# Side-chain swaps in a minibinder against ribosomal protein uS8

The starting design was a 71-residue helical minibinder, and its target was the bacterial small ribosomal subunit protein uS8. Nothing was assayed: every structure and every effect on binding was a model's prediction.

Target: MSLTDPIADGLTMIRNANRVKKDRLDIPASAMMTQILKVLKQEKFIHEYRLIEDKKQGILRVYLKKAGEPSRPIVRIMRVSRPGLRIYTHQENIPTVLSGLGVCVLSTSQGVLSGAEAKRRNVGGEVLLKVW

Starting binder: GRREAIKRFYEALLKFFGDEVKGLDPNQVVRAVLQLKYLLENGSEARRRVVEEFLKKFYPEFTDLLKAIEQ

The two are predicted to dock like this:
Amino acid sequence: MSLTDPIADGLTMIRNANRVKKDRLDIPASAMMTQILKVLKQEKFIHEYRLIEDKKQGILRVYLKKAGEPSRPIVRIMRVSRPGLRIYTHQENIPTVLSGLGVCVLSTSQGVLSGAEAKRRNVGGEVLLKVW
Amino acid sequence: GRREAIKRFYEALLKFFGDEVKGLDPNQVVRAVLQLKYLLENGSEARRRVVEEFLKKFYPEFTDLLKAIEQ
């Protein structure tokens, strides 16, 4: 199709790496993916990420779990807003994921935030993804 | 056995959380029980409270699966 969705592509790469039990993966760097990964790390859904500069846009190396640990923090990660159907919410309607066990990630006027942080700052935005 | 424990835990997740957990495969169910264990020990107060509410109803299913994966 003609619609491009770099966020969906990155999440698919993460999902595929998690399914085949890789401990890490590389995705094309971008400001949006970096901000999403920052939230995922803060919420403990990934262990770490690093920007590796090359002579192009760079790569984001994502560490899905600590070496030696049996659990993988991501059970399910889902794209919500898509180029074909954008999903926006006001701060009072920010979705709750699994009664609070999971997290939604929003693109807001104050940056990419977790749903909880967006609520604390009284901002709404585009619902990029849900994870748990 | 392990498959039975996975099935029972999945059914517990479905009863408690509803459609958001529908369609989990066995590997995802195992990841979920490990995630709940992690959150009970290391999660924020809000997340820990949700896990505790789940466990009030489904503690046997939780412990049975944890035992099954450790063997």
């Amino acid at each position: 199709m003609s619609l491009t969705d770099p966020i969906a592509d990155g999440l698919t790469m993460i999902r595929n790496a998690n399914r085949v039990k890789k401990d890490r993966l590389d995705i094309p760097a971008s400001a949006m993916m970096t901000q999403i990964l920052k939230v995922l790390k803060q919420e403990k859904f990934i262990h770490e990420y690093r920007l590796i500069e090359d002579k192009k846009q760079g790569i984001l190396r994502v560490y899905l779990k600590k070496a030696g640990e049996p659990s993988r923090p991501i059970v399910r990660i889902m794209r919500v807003s898509r180029p074909g159907l954008r999903i926006y919410t006001h701060q009072e309607n920010i979705p709750t994921v699994l009664s609070g066990l999971g997290v939604c990630v929003l693109s807001t006027s104050q940056g990419v935030l977790s749903g909880a942080e967006a609520k604390r700052r009284n901002v709404g935005g585009e619902v990029l993804l849900k994870v748990w | 056995g392990r498959r039975e424990a996975i099935k029972r835990f999945y059914e517990a997740l479905l009863k408690f959380f509803g459609d958001e957990v529908k369609g989990l495969d066995p590997n995802q169910v195992v990841r979920a029980v490990l995630q709940l264990k992690y959150l009970l020990e290391n999660g924020s107060e809000a997340r820990r409270r949700v896990v505790e509410e789940f466990l009030k109803k489904f503690y046997p299913e939780f412990t049975d699966l944890l035992k099954a994966i450790e063997q």

The binder's Phe17, in helix 1, rested on target Leu98 and Leu101. The following loop laid Glu20, Val21 and Leu24 across target Leu98, Trp132 and Arg76. Helix 2 followed the target from Ser71 to Val75, hydrogen-bonding to its backbone through Gln28, Arg31 and Gln35. In helix 3, Arg47 and Val50 met target Leu101, and Arg47 formed a salt bridge with target Glu43.

## Trial 1: isoleucine in place of Phe17

Our model estimated that isoleucine in place of Phe17 greatly diminished binding. Isoleucine still met target Leu98 and Leu101, but three hydrogen bonds elsewhere disappeared. The smaller, branched side chain may have covered the leucines less well than the ring.

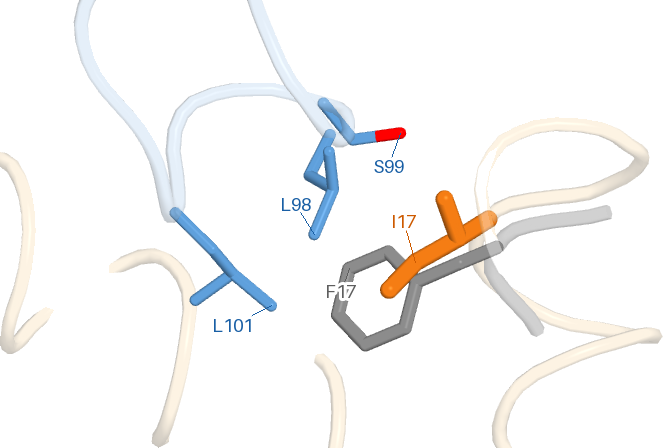
Isoleucine (orange) in place of Phe17 (gray), with target Leu98, Ser99 and Leu101 (blue). In every panel, a dashed line is a polar contact in that particular model; a bond that most other predictions lack is treated as absent in the text.

## Trial 2: glutamine in place of Leu24

Glutamine in place of Leu24 shifted predicted binding sharply for the worse. Leucine had lain against target Arg76 and Trp132, whereas glutamine kept only the tryptophan. A polar amide was probably a poor substitute for this hydrophobic packing.

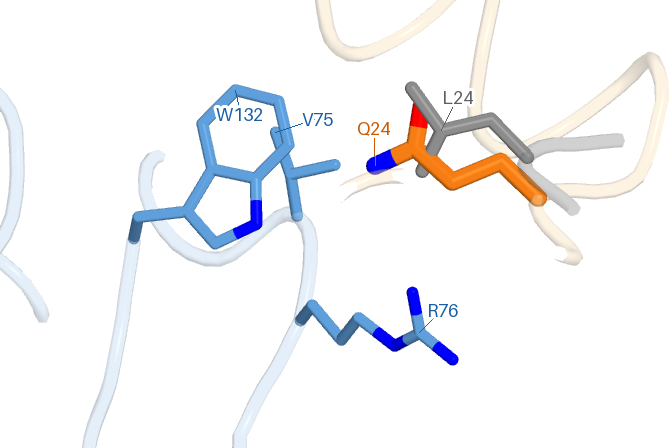
Glutamine in place of Leu24, with target Val75, Arg76 and Trp132.

## Trial 3: glutamate in place of Gln28

Predicted affinity with glutamate in place of Gln28 was greatly improved. Glutamine had hydrogen-bonded to the backbone of target Val75. Glutamate instead lay against target Arg76 and formed a salt bridge with it, while the backbone of binder Gly23 also bonded to that arginine. Charge pairing likely drove the gain, and this variant became the working design.

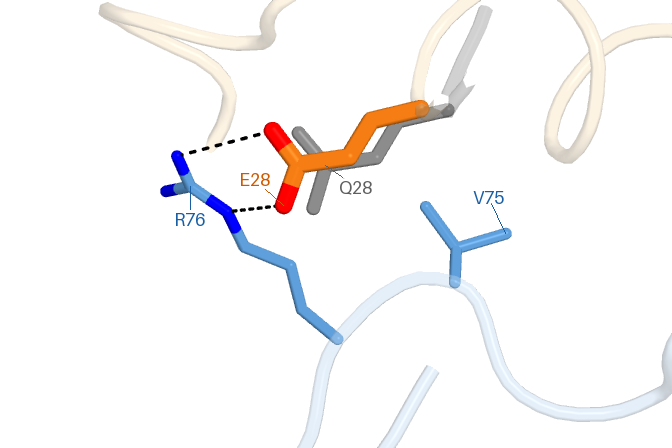
Glutamate in place of Gln28, with target Val75 and Arg76.

## Trial 4: lysine in place of Gly23

With lysine in place of Gly23, computed affinity fell far below that of the working design. The backbone hydrogen bond to target Arg76 survived, so the contacts did not explain the loss. The loop may need a backbone shape that glycine adopts more easily.

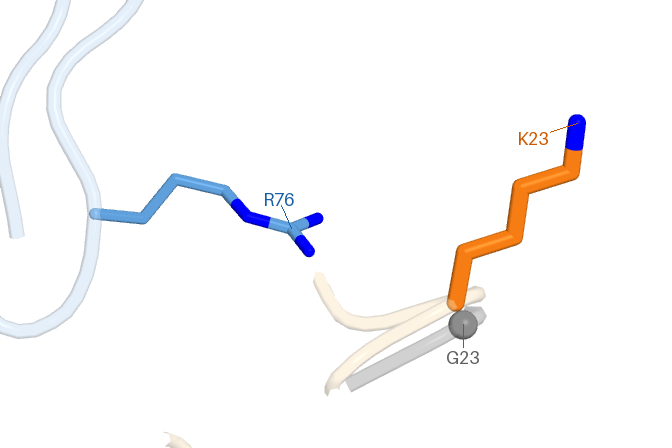
Lysine in place of Gly23, with target Arg76.

## Trial 5: aspartate in place of Glu28

When aspartate was introduced in place of Glu28, the modelled complex was weaker. The salt bridge to target Arg76 vanished, leaving only glancing contact with target Arg19 and Val75. Aspartate kept the charge but, being one carbon shorter, apparently lacked the reach.

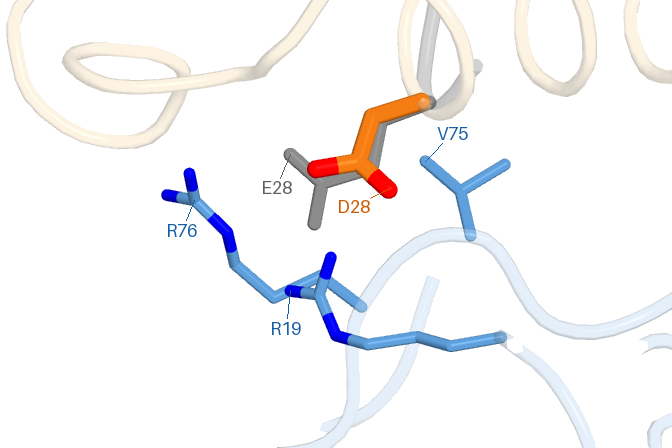
Aspartate in place of Glu28, with target Arg19, Val75 and Arg76.

## Trial 6: tyrosine in place of Ala32

The model estimated that tyrosine in place of Ala32 diminished binding. This helix 2 position kept its contact with target Val75 and added packing and a hydrogen bond with target Trp132. However, binder Val21 lost target Leu98 and Trp132, suggesting that the ring crowded the loop aside.

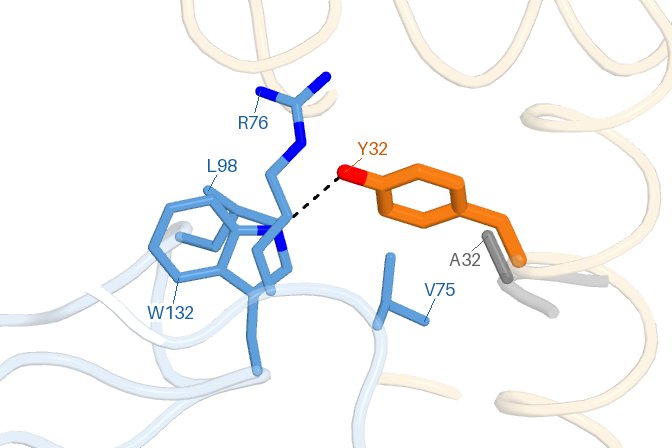
Tyrosine in place of Ala32, with target Val75, Arg76, Leu98 and Trp132.

## Trial 7: tyrosine in place of Val50

Tyrosine in place of Val50 gave a large unfavorable shift in predicted binding. Like valine, it touched target Gly100 and Leu101, and it added a hydrogen bond to the backbone of target Ser99. Yet target Leu101 lost its packing with binder Leu36 and its hydrogen bond from binder Arg47, perhaps because of the added bulk.

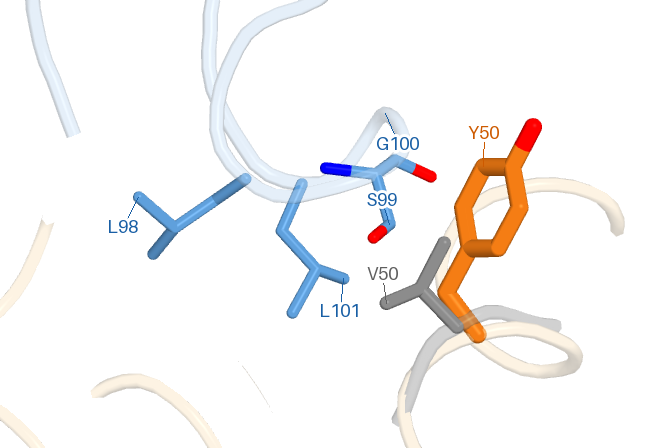
Tyrosine in place of Val50, with target Leu98 through Leu101.

## Trial 8: leucine in place of Glu28

Expected affinity with leucine in place of Glu28 was severely compromised. Leucine only grazed target Val75 and could not pair with target Arg76. A new salt bridge from binder Glu20 to target Lys130 evidently did not compensate.

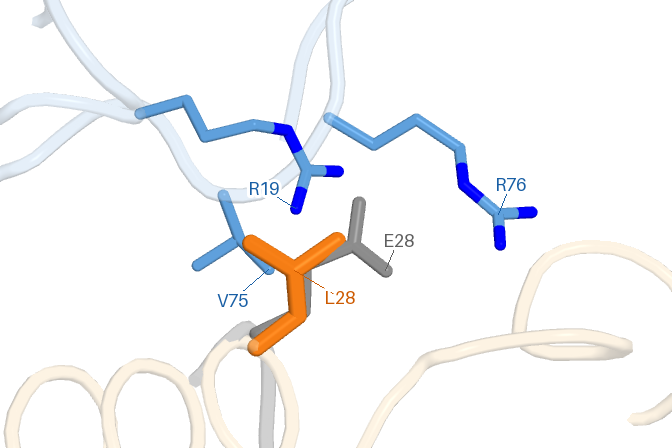
Leucine in place of Glu28, with target Arg19, Val75 and Arg76.

## Trial 9: methionine in place of Val21

With methionine in place of Val21, predicted affinity decreased relative to the working design. Both residues touched target Leu98 and Trp132, so the contacts offered no explanation. Holding a longer, more flexible side chain still may have carried a cost.

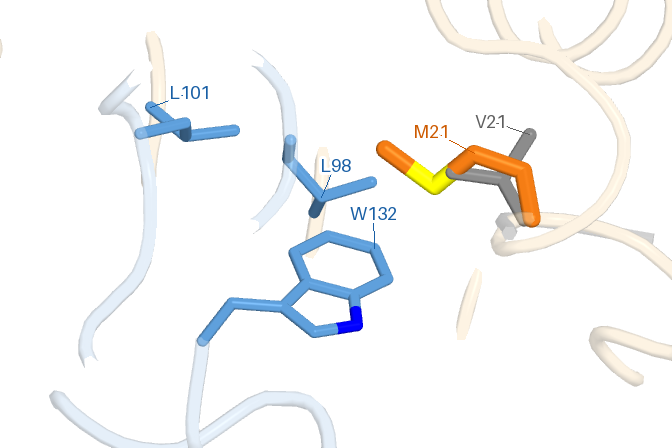
Methionine in place of Val21, with target Leu98, Leu101 and Trp132.

## Trial 10: phenylalanine in place of Glu28

When phenylalanine stood in place of Glu28, the complex was predicted to be much weaker. The model could not place this variant reliably, leaving its contacts unknown. Losing the charge that paired with target Arg76 was a plausible cause.

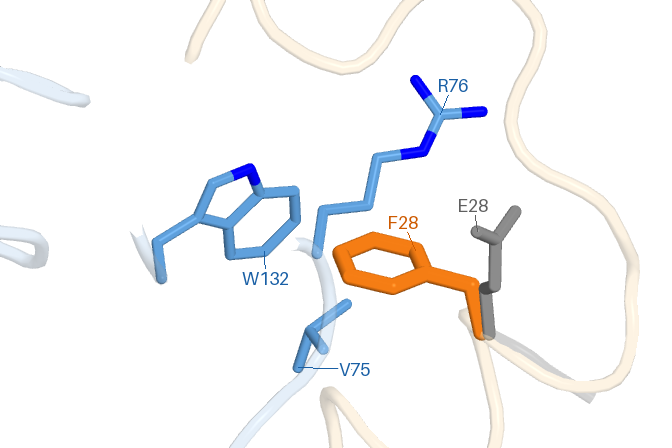
Phenylalanine in place of Glu28, laid onto the earlier design's pose, with target Val75, Arg76 and Trp132.

## Trial 11: tryptophan in place of Lys22

Our model estimated that tryptophan in place of Lys22 left binding about the same. Either loop residue merely brushed target Arg76, which probably explained the tolerance. The working design kept lysine.

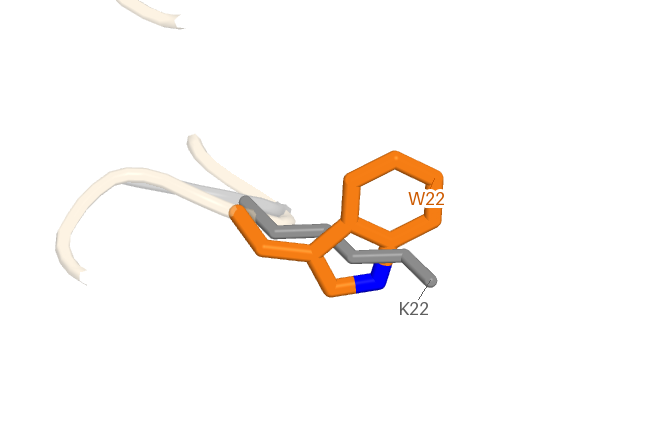
Tryptophan in place of Lys22, with no target residue near enough to draw.

## Trial 12: leucine in place of Phe17

Leucine in place of Phe17 shifted computed binding steeply downward. Contact with target Leu98 and Leu101 persisted, giving no direct explanation. Since isoleucine had also fared badly, the broad ring seemed to matter beyond hydrophobicity alone.

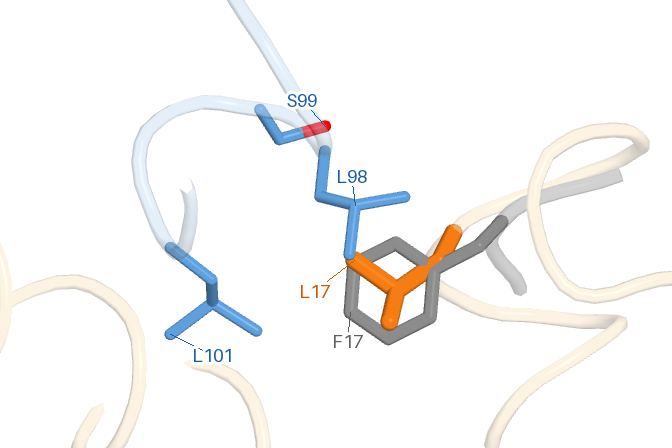
Leucine in place of Phe17, with target Leu98, Ser99 and Leu101.

## Trial 13: tyrosine in place of Asn42

Predicted affinity with tyrosine in place of Asn42 was essentially unaltered. This helix 2 asparagine had scarcely reached target Lys44. Tyrosine made a backbone hydrogen bond to that lysine and leaned on target Pro70, but other contacts along the helix were reshuffled, possibly cancelling any benefit. The swap was not kept.

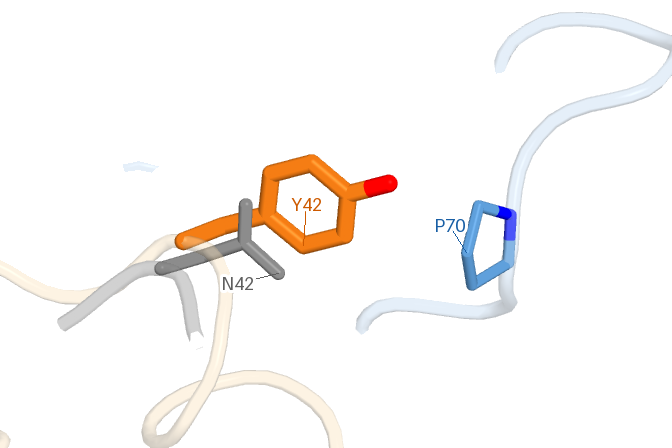
Tyrosine in place of Asn42, with target Pro70.

## Trial 14: tryptophan in place of Arg47

With tryptophan in place of Arg47, modelled affinity decreased. In the working design, arginine touched target Phe45 and Leu101 and hydrogen-bonded to the latter's backbone. Tryptophan stayed on Leu101, lost Phe45 and bonded to the backbone of target Gly100 instead. Its rigid ring may have fitted less easily than a flexible, charged chain.

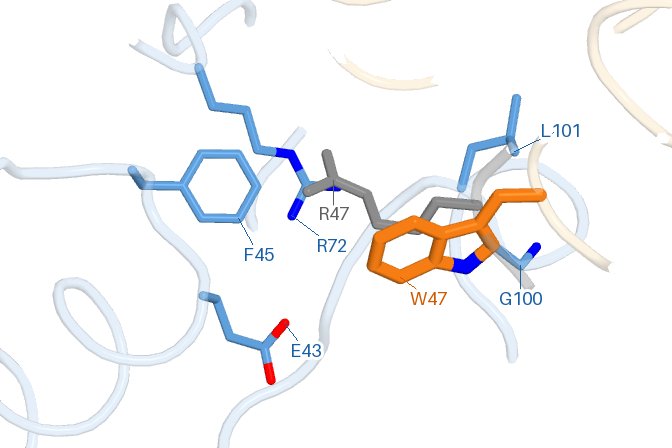
Tryptophan in place of Arg47, with target Glu43, Phe45, Arg72, Gly100 and Leu101.

## Trial 15: isoleucine in place of Phe17, alongside Glu28

When isoleucine was introduced in place of Phe17, now with Glu28 present, the predicted complex was again much weaker. It still met target Leu98 and Leu101, and binder Arg47 gained a salt bridge to target Glu43. Neither that bridge nor Glu28 appeared to make up for the missing ring.

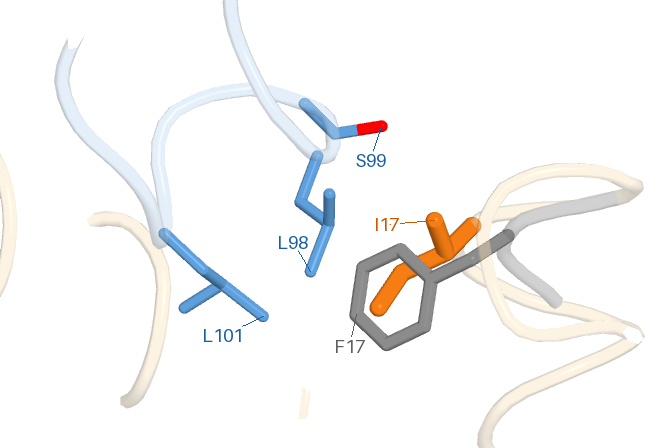
Isoleucine in place of Phe17, with target Leu98, Ser99 and Leu101.

## Trial 16: aspartate in place of Glu20

The model estimated that aspartate in place of Glu20 reduced binding. Aspartate retained both the packing on target Leu98 and the hydrogen bond to its backbone, and added a backbone bond to target Trp132. The cost may have lain elsewhere, as binder Leu36 left target Leu101 and binder Leu34 left target Ser71.

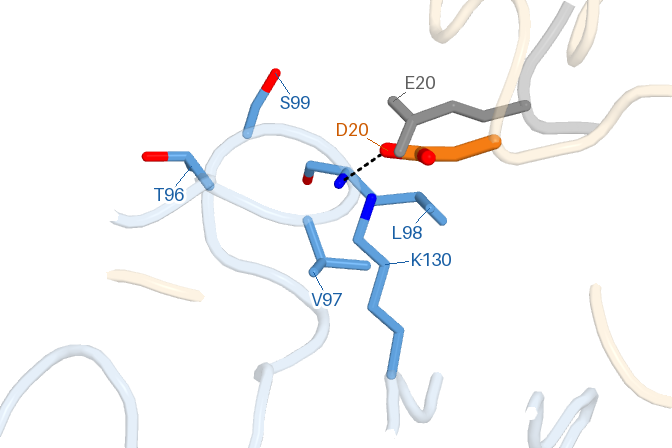
Aspartate in place of Glu20, with target Thr96 through Ser99 and Lys130.

## Trial 17: lysine in place of Arg47

Lysine in place of Arg47 shifted predicted binding favorably. Lysine still lay on target Leu101 but gave up the backbone hydrogen bond and the contact with target Phe45. Among other rearrangements, binder Phe17 reached target Ser99, and binder Gln35 hydrogen-bonded to target Arg72. The slimmer side chain may have let the interface settle, though its own contacts did not explain the gain. The swap was kept.

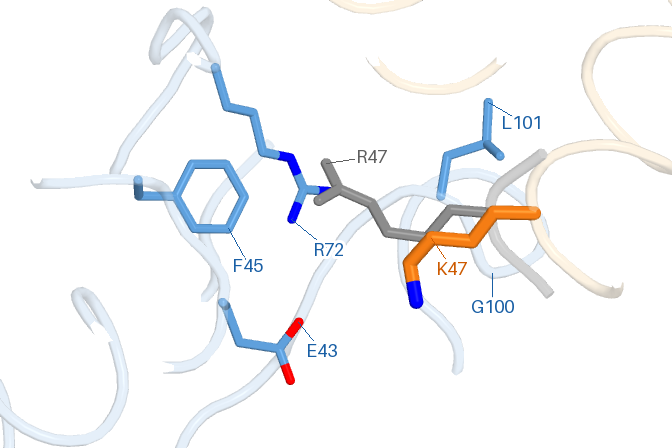
Lysine in place of Arg47, with target Glu43, Phe45, Arg72, Gly100 and Leu101.

## The design with Glu28 and Lys47

The best design carried glutamate in place of Gln28 and lysine in place of Arg47. It was predicted to bind far better than the start, with a confidently modelled interface.

Final binder: GRREAIKRFYEALLKFFGDEVKGLDPNEVVRAVLQLKYLLENGSEAKRRVVEEFLKKFYPEFTDLLKAIEQ

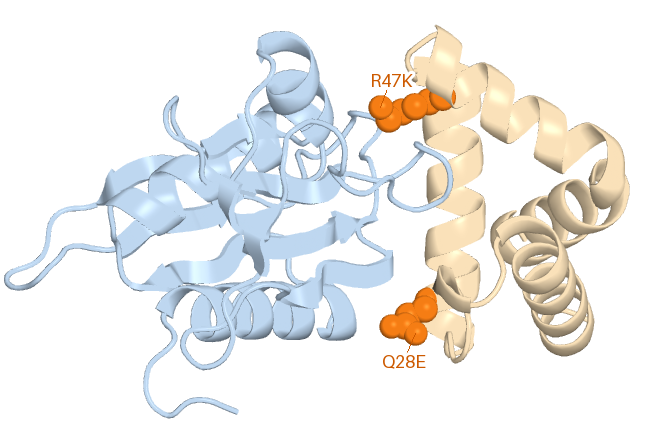
The final complex, with the target pale blue, the binder pale orange, and binder Glu28 and Lys47 as orange spheres.

## What this target wants from a binder

The predictions favored hydrophobic cover for target Leu98 and Leu101. Binder Phe17 spanned both and was strongly preferred to leucine or isoleucine, while binder Leu39, Lys47, Val50 and Val51 gathered around Leu101. At binder position 47, lysine did better than arginine, and tryptophan did worse.

Opposite target Arg76, they favored glutamate at binder position 28, apparently for both charge and reach. The binder loop did best with Glu20 on target Leu98, glycine at 23, and Val21 and Leu24 on target Trp132. Binder Arg31 and Gln35 hydrogen-bonded to the target backbone, though neither was varied.

The predictions argued against tyrosine's bulk at binder positions 32 and 50, a polar amide at 24, a longer chain at 21 and shorter acids at 20 and 28. Aromatic swaps at 22 and 42 made little difference. Added hydrogen bonds alone were a poor guide, since several came with lost packing elsewhere and weaker predicted binding.